Designing a minibinder against a Paenibacillus DUF4214 protein

The target is a DUF4214 domain-containing protein from Paenibacillus, possibly just one domain of it.

Target sequence: MNIAAKLHKIVLLEDREFISELYRSILDREVDEEGMKHHLRELGKGTPKHGIVIATLQADEALRLYAHSSLSGKAENGGSKVSGALRRIFDMKHEPFVHSLYRDLLCREPDQPAYAGYVDSLNRGKSKFSVFARFVSSSEFESLLALDKYAFARRALDQLILSFYK

Starting minibinder: NKKKEKKLEKIPGIILLAKILIEEIKKKHEKIIKVVENGGDDDDDDDDELYEKYKNFTIEEIRQLGEDSIEDTEEVAEYLIEDALDQLN

The two are predicted to dock like this:
Amino acid sequence: MNIAAKLHKIVLLEDREFISELYRSILDREVDEEGMKHHLRELGKGTPKHGIVIATLQADEALRLYAHSSLSGKAENGGSKVSGALRRIFDMKHEPFVHSLYRDLLCREPDQPAYAGYVDSLNRGKSKFSVFARFVSSSEFESLLALDKYAFARRALDQLILSFYK
Amino acid sequence: NKKKEKKLEKIPGIILLAKILIEEIKKKHEKIIKVVENGGDDDDDDDDELYEKYKNFTIEEIRQLGEDSIEDTEEVAEYLIEDALDQLN
């Protein structure tokens, strides 16, 4: 839930603040003038904020931060940021990595058949980033970020309660 | 006004629910640890299912899952409380 909640709070920000926090939290940097203009134009054309978040999470710049980065330099910068949380998750073994994708991105416990399938694919050599990309490009993740504040919290609560019955 | 008072009246219930869920999370993860330590040898179908799900986790990883679930529950409660308080202004 940690990552999805951070991203959901960012999606609720006004346009310029949204873009600034998007870059600070996901990319560990300030947005430049060109990036600000580009994203403001996207928003003006009707691109939803959650769509910009999903695209940014899968950008090559973001990949370099979580999948291929040295821990020494980035650990100093990222304690409360999305990028820092993702670096921690990408450092995990396969089972806790997949479990964390369900918990932190989808705000729910894994369903056992899909969980086992992702773990098996990683054990056969599929990259962690490729599995991560599947989660952030899913309609479930997109729908979660599109919820209003109460609906987001209610959905997460319902999933916690359901976890005790299965 | 009455709408604001009604939303504020929900806050004690949210706090109580979070406390109940946290206690259930603790019980669940204690059970998972016992099941993994015992190798899943039990007639209870739930214990077999828990063992298969968590057998490849270390005990420390299972404890971390429990702590993470407690943090998630606290964050859900915080979201609901913030929503109730935002309606007061």

All structures and binding effects here are computed, and none has been tested in the lab.

The first mutant carries two swaps in the binder, Leu21Val and Glu75Gln. By the model, it is more likely to bind than the starting design. In the first helix, the smaller Val21 still rests against the target's Phe164. In the third helix, Gln75 stays against the target's Met1, leaves Ala5 and donates a hydrogen bond or accepts one at Lys9. That new bond may help, though the two swaps are not tested separately. Both carry forward, and this mutant becomes the reference, the best design so far.

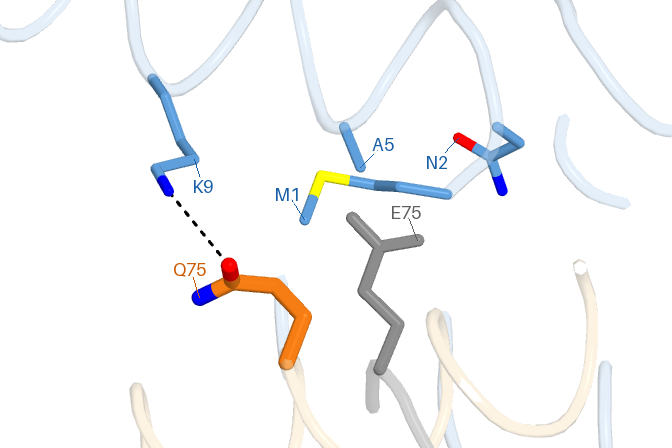
Glu75Gln beside the target's Met1, Asn2, Ala5 and Lys9, with the old side chain gray, the new one orange and target residues blue. Only one of the repeated predictions is pictured each time, with dashes for its possible hydrogen bonds; the text follows the consensus of the predictions, so the two can differ.

Combining Glu24Trp, Asn56Ile, Asp68Ile and Glu71Val makes predicted binding far less likely, and the model cannot place the binder with confidence. In the reference, Glu24 lies against the target's Phe164, Asp68 sits near the like-charged Asp104, and Asn56 and Glu71 hydrogen-bond to the target's Glu95 and Met1 backbone, respectively. Isoleucine and valine side chains cannot make those bonds, which may outweigh any relief from repulsion.

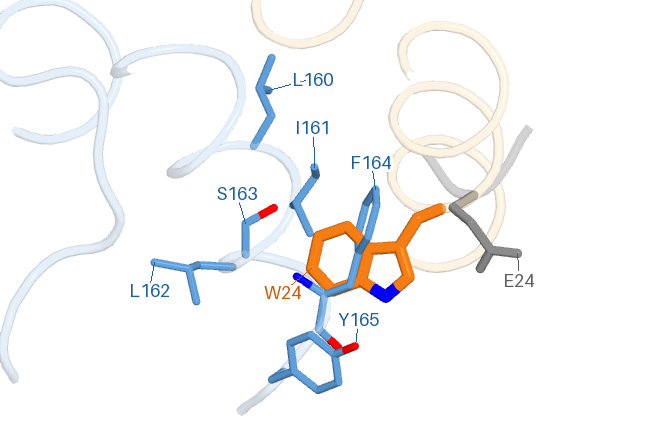
Glu24Trp, overlaid on the reference's pose, with target residues Leu160 through Tyr165.

With Lys7Leu, Lys28Arg, Asp46Glu and Tyr79Asp, the binder is much less likely to bind, by the model. Its positions 7 and 46 have no lasting contact with the target either way, and Arg28 trades a hydrogen bond to the target's Ser163 backbone for contact with Phe164. The likeliest cause is in the third helix, where Tyr79 nestles among the target's Lys9, Lys149, Phe152 and Ala153. Aspartate forms a salt bridge with Lys9 but no longer reaches Phe152 or Ala153.

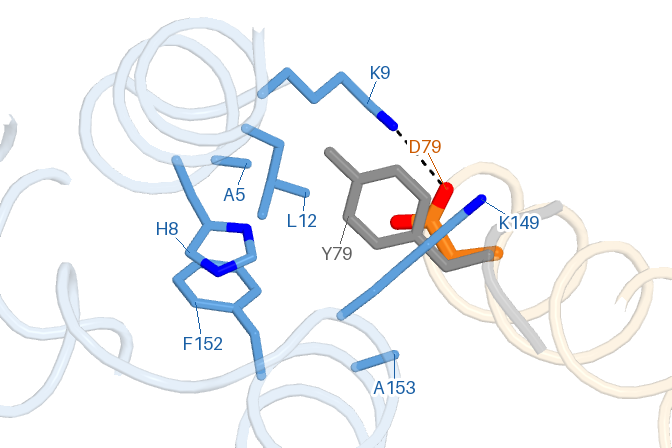
Tyr79Asp among the target's His8, Lys9, Lys149, Phe152 and Ala153.

Next come Glu24Gly, Phe57Gly, Glu71Thr and Asp83Glu. The modeled chance of binding falls sharply, and no reliable complex emerges. Glycine removes the side chains that meet the target's Phe164 (from Glu24) and its Pro96 and His99 (from Phe57, in a loop), and it can destabilize a helix too. The other swaps alter the binder's contacts with Met1 and Tyr150, so the blame cannot be narrowed down.

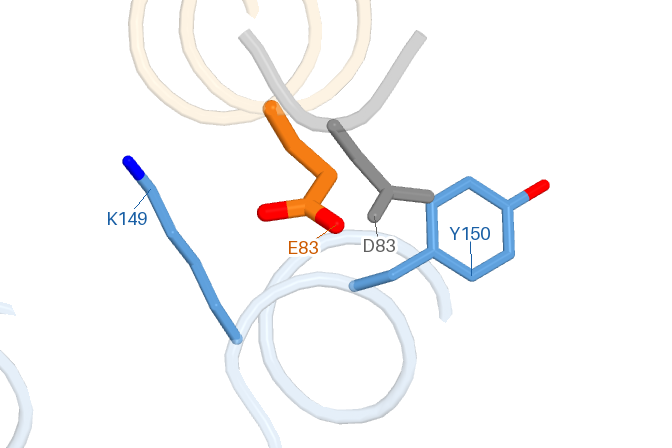
Asp83Glu near the target's Lys149 and Tyr150.

The model also rates Leu17Phe, Glu49Arg, Asp72Asn and Glu82Trp together as far less likely to bind, with an uncertain placement. In the reference, Leu17 only grazes the target's Leu157, Glu49 has no stable partner, and Asp72 hydrogen-bonds to the target's Asn2. Glu82 forms a salt bridge with the target's Lys149, which tryptophan cannot keep, and that is one plausible cost.

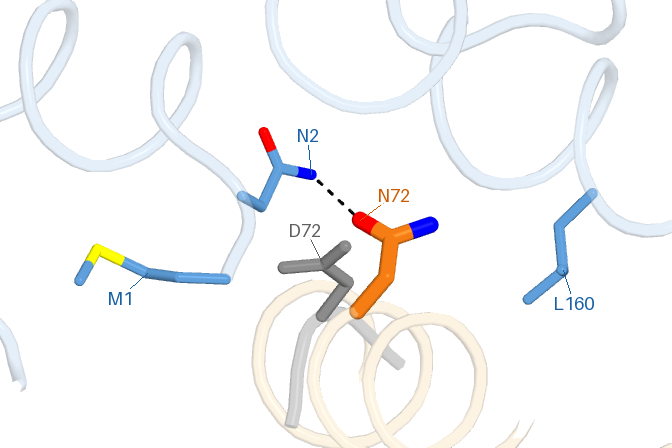
Asp72Asn with the target's Met1, Asn2 and Leu160.

A mutant with Asp46Gly, Tyr54Asn, Glu61Trp and Thr73Met is far less likely to bind in the prediction, which finds no convincing arrangement. Of the original residues, only Glu61 has substantial contact, against the target's Met92 and Pro96. Tryptophan may crowd that spot, or the other swaps may disturb the binder's fold, but the contacts do not settle it.

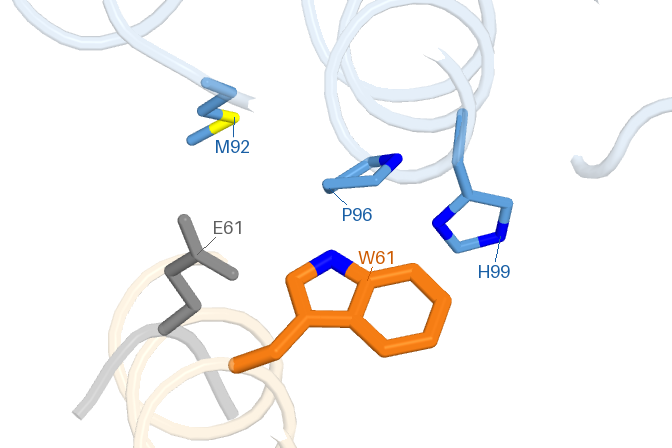
Glu61Trp near the target's Met92, Pro96 and His99.

Pairing Leu17Ile with Asp86Ser greatly lowers the predicted likelihood of binding. Ile17 actually sits more firmly on the target's Leu157 than leucine does. Ser86, however, loses the salt bridge from the end of the third helix to the target's Lys149, which suggests that the negative charge there matters.

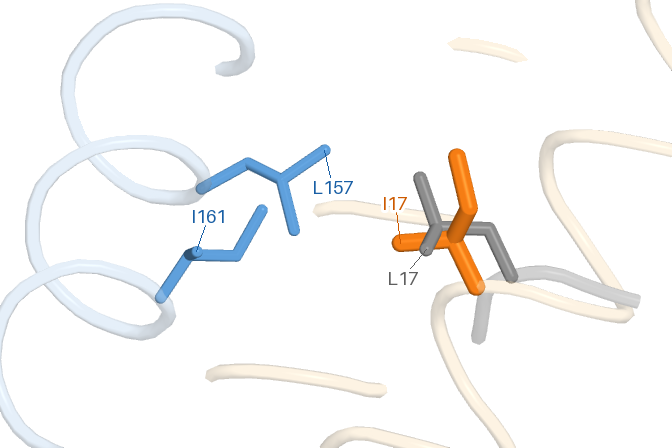
Leu17Ile beside the target's Leu157 and Ile161.

Glu82Phe with Asp86Leu is much less likely to bind, by the model, and its position on the target is unresolved. Both original residues form salt bridges with the target's Lys149. Their hydrophobic replacements offer no countercharge, again suggesting that this lysine favors acidic partners.

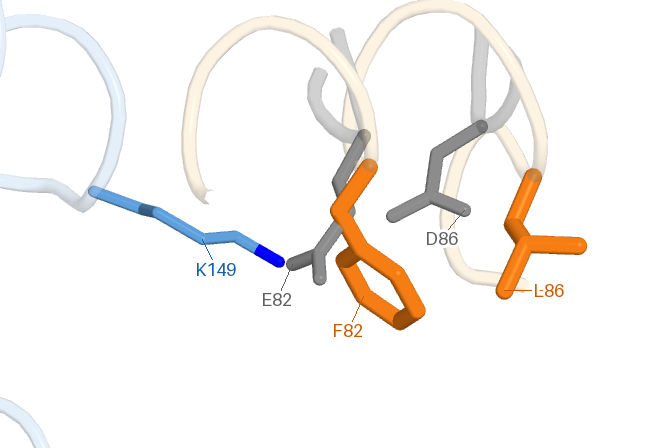
Glu82Phe and Asp86Leu around the target's Lys149.

On its own, Ile14Tyr leaves the binder about as likely to bind as the reference, by the model. Ile14, in the first helix, has no consistent target contact, and tyrosine just brushes the target's Tyr150. Small gains and losses elsewhere seem to cancel, and the swap is not adopted here.

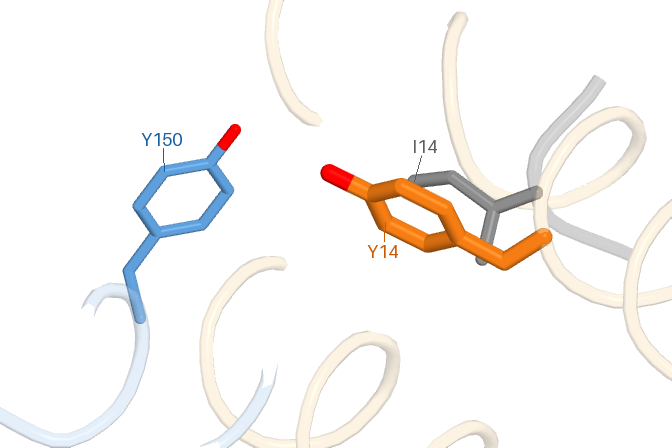
Ile14Tyr near the target's Tyr150.

Phe57Trp, Glu61Leu, Gln75Leu and Asp83Ile together make binding far less likely in the model, which yields no trustworthy complex. The larger ring at 57 would have to fit by the target's Pro96 and His99, while the other swaps put hydrophobic groups where polar residues meet Met92, Met1 and Tyr150. Leu75 also cannot hydrogen-bond to the target's Lys9. Any of these could be responsible.

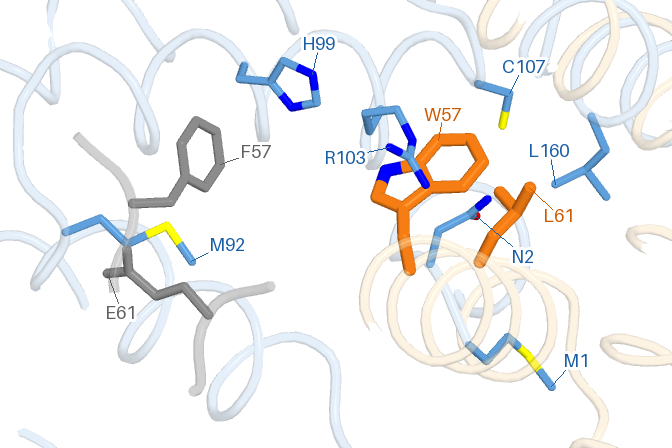
Phe57Trp and Glu61Leu, overlaid on the reference's pose, with target residues including Met92, His99 and Arg103.

For Ile25Leu plus Asp83Met, the predicted chance of binding drops steeply. The contacts do not explain why: Leu25 still meets the target's Phe164, and Met83 keeps Tyr150 while adding Lys149. Losing a negative charge near that lysine is one possibility.

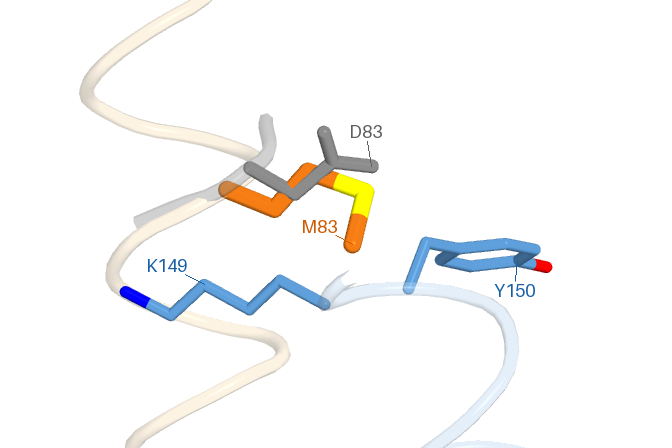
Asp83Met with the target's Lys149 and Tyr150.

Val21Leu and Tyr79Glu give a mutant that the model finds far less likely to bind. The restored Leu21 touches the target's Ile161 as well as Phe164. Glu79 makes salt bridges to the target's Lys9 and Lys149 but, like aspartate before it, abandons Phe152 and Ala153. Charge pairing appears to be a poor substitute for the ring, although neither acidic swap is tested alone.

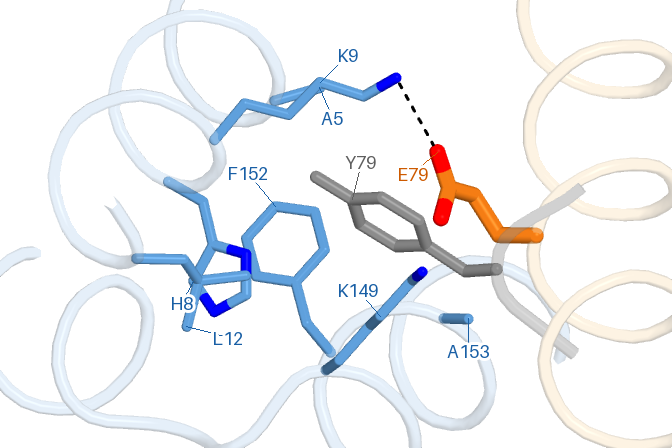
Tyr79Glu among the target's His8, Lys9, Lys149, Phe152 and Ala153.

The single swap Asp72Thr makes the binder more likely to bind, by the model. In the third helix, Thr72 keeps a hydrogen bond to the backbone of the target's Asn2, while giving up the bond to its side chain and the contact with Met1. Elsewhere, the binder's Leu17 and Val21 settle against Leu157 and Ile161, and its His29 bonds to Arg103, though its Lys53 loses a salt bridge to Glu109. The gain may therefore come from better overall seating. This mutant becomes the reference.

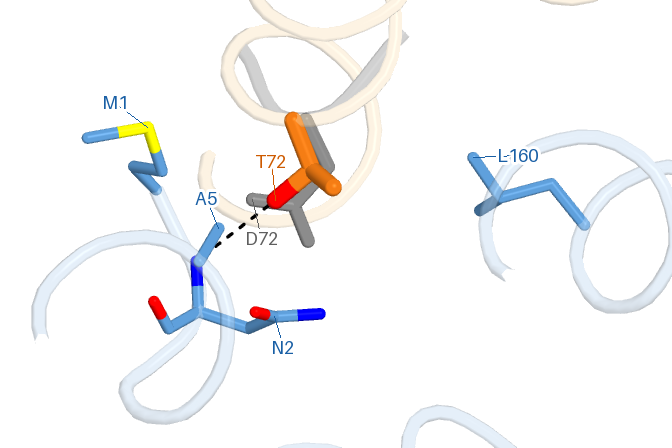
Asp72Thr with the target's Met1, Asn2, Ala5 and Leu160.

Adding Ile14Tyr, Lys28Arg, Glu49Lys and Val76Leu raises the predicted likelihood of binding. In the third helix, Val76 touches the target's Ala153 and Leu157, and the longer leucine reaches Phe152 and Ala156 as well. Arg28 moves its backbone hydrogen bond from the target's Ser163 to Phe164 and lies against that residue. Tyr14 skims the target's Tyr150, and position 49 stays out of contact. The binder's Tyr79 also gains a hydrogen bond to His8, and the Lys53 salt bridge returns. Fuller hydrophobic packing is a reasonable explanation, but no swap can claim sole credit. All four enter the reference.

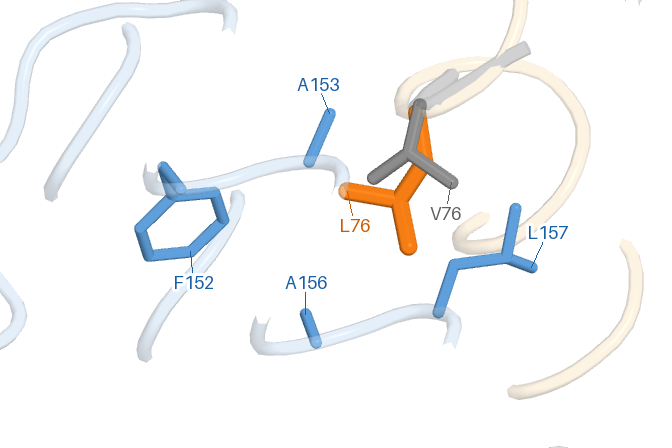
Val76Leu against the target's Phe152, Ala153, Ala156 and Leu157.

With Glu24Met and Gln75Asp, the design is less likely to bind, by the model. Met24 keeps the contact with the target's Phe164. Asp75 loses both Met1 and the hydrogen bond to Lys9, probably because it is too short, even though its charge would suit a lysine.

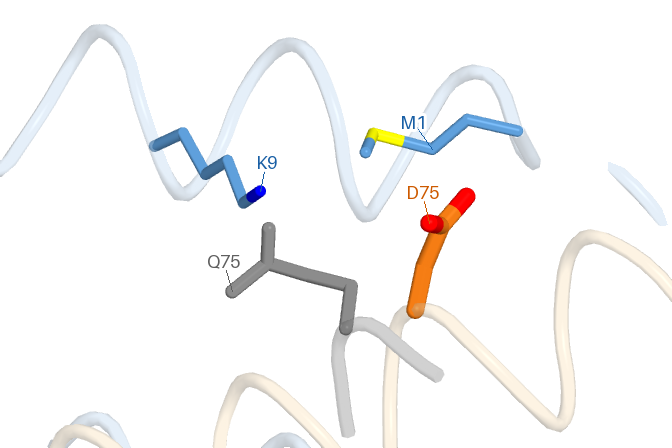
Gln75Asp near the target's Met1 and Lys9.

Leu80Ile with Asp83Tyr also lowers the modeled chance of binding. Ile80 retains the target's Tyr150 and Ala153 but loses Arg154, and Tyr83 gains no partner beyond the Tyr150 that aspartate already touches. The shorter reach at 80 or the lost charge at 83 could account for it.

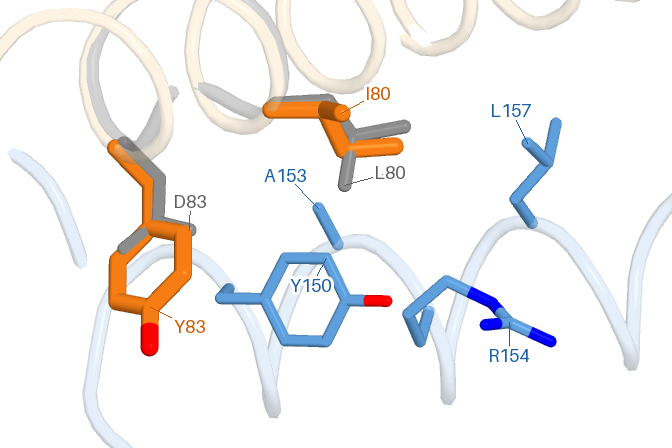
Leu80Ile and Asp83Tyr with the target's Tyr150, Ala153, Arg154 and Leu157.

The best design overall carries Ile14Tyr, Leu21Val, Lys28Arg, Glu49Lys, Asp72Thr, Glu75Gln and Val76Leu. Its interface is modeled with confidence, and it is predicted to be far more likely to bind than the starting design.

Final sequence: NKKKEKKLEKIPGYILLAKIVIEEIKKRHEKIIKVVENGGDDDDDDDDKLYEKYKNFTIEEIRQLGEDSIETTEQLAEYLIEDALDQLN

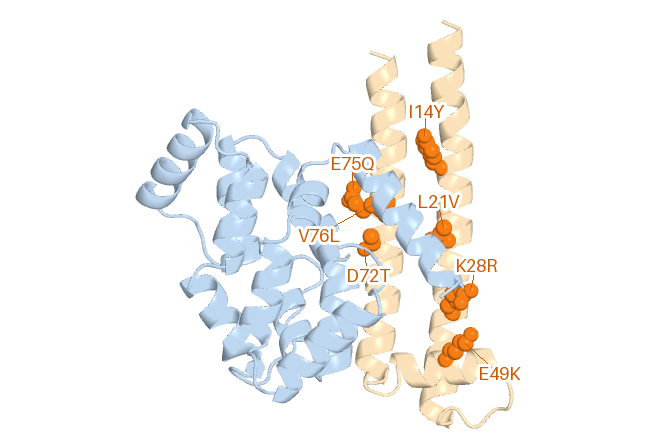
The final complex, with the target pale blue, the binder pale orange and side chains changed from the start as orange spheres.

The predictions favor a binder that covers the target's hydrophobic stretch from Phe152 to Phe164. The binder's third helix supplies leucines at 76 and 80 and an aromatic ring at 79, lodged between the target's Lys9 and Phe152. Its first helix adds Leu17, Val21 and Ile25, with Arg28 at the edge, while Phe57 covers a separate patch at the target's Pro96 and His99. Near the target's N-terminus, the model prefers neutral polar residues, Thr72 for the Asn2 backbone and Gln75 for Lys9. Near Lys149, it favors keeping the binder's acidic Glu82, Asp83 and Asp86.

The changes to avoid, on these predictions, are trading the ring at 79 for a charge, shortening the side chain at 75, and replacing several polar contacts with hydrophobic ones at once. Most of those lessons come from combined swaps, and only Asp72Thr shows a predicted benefit by itself.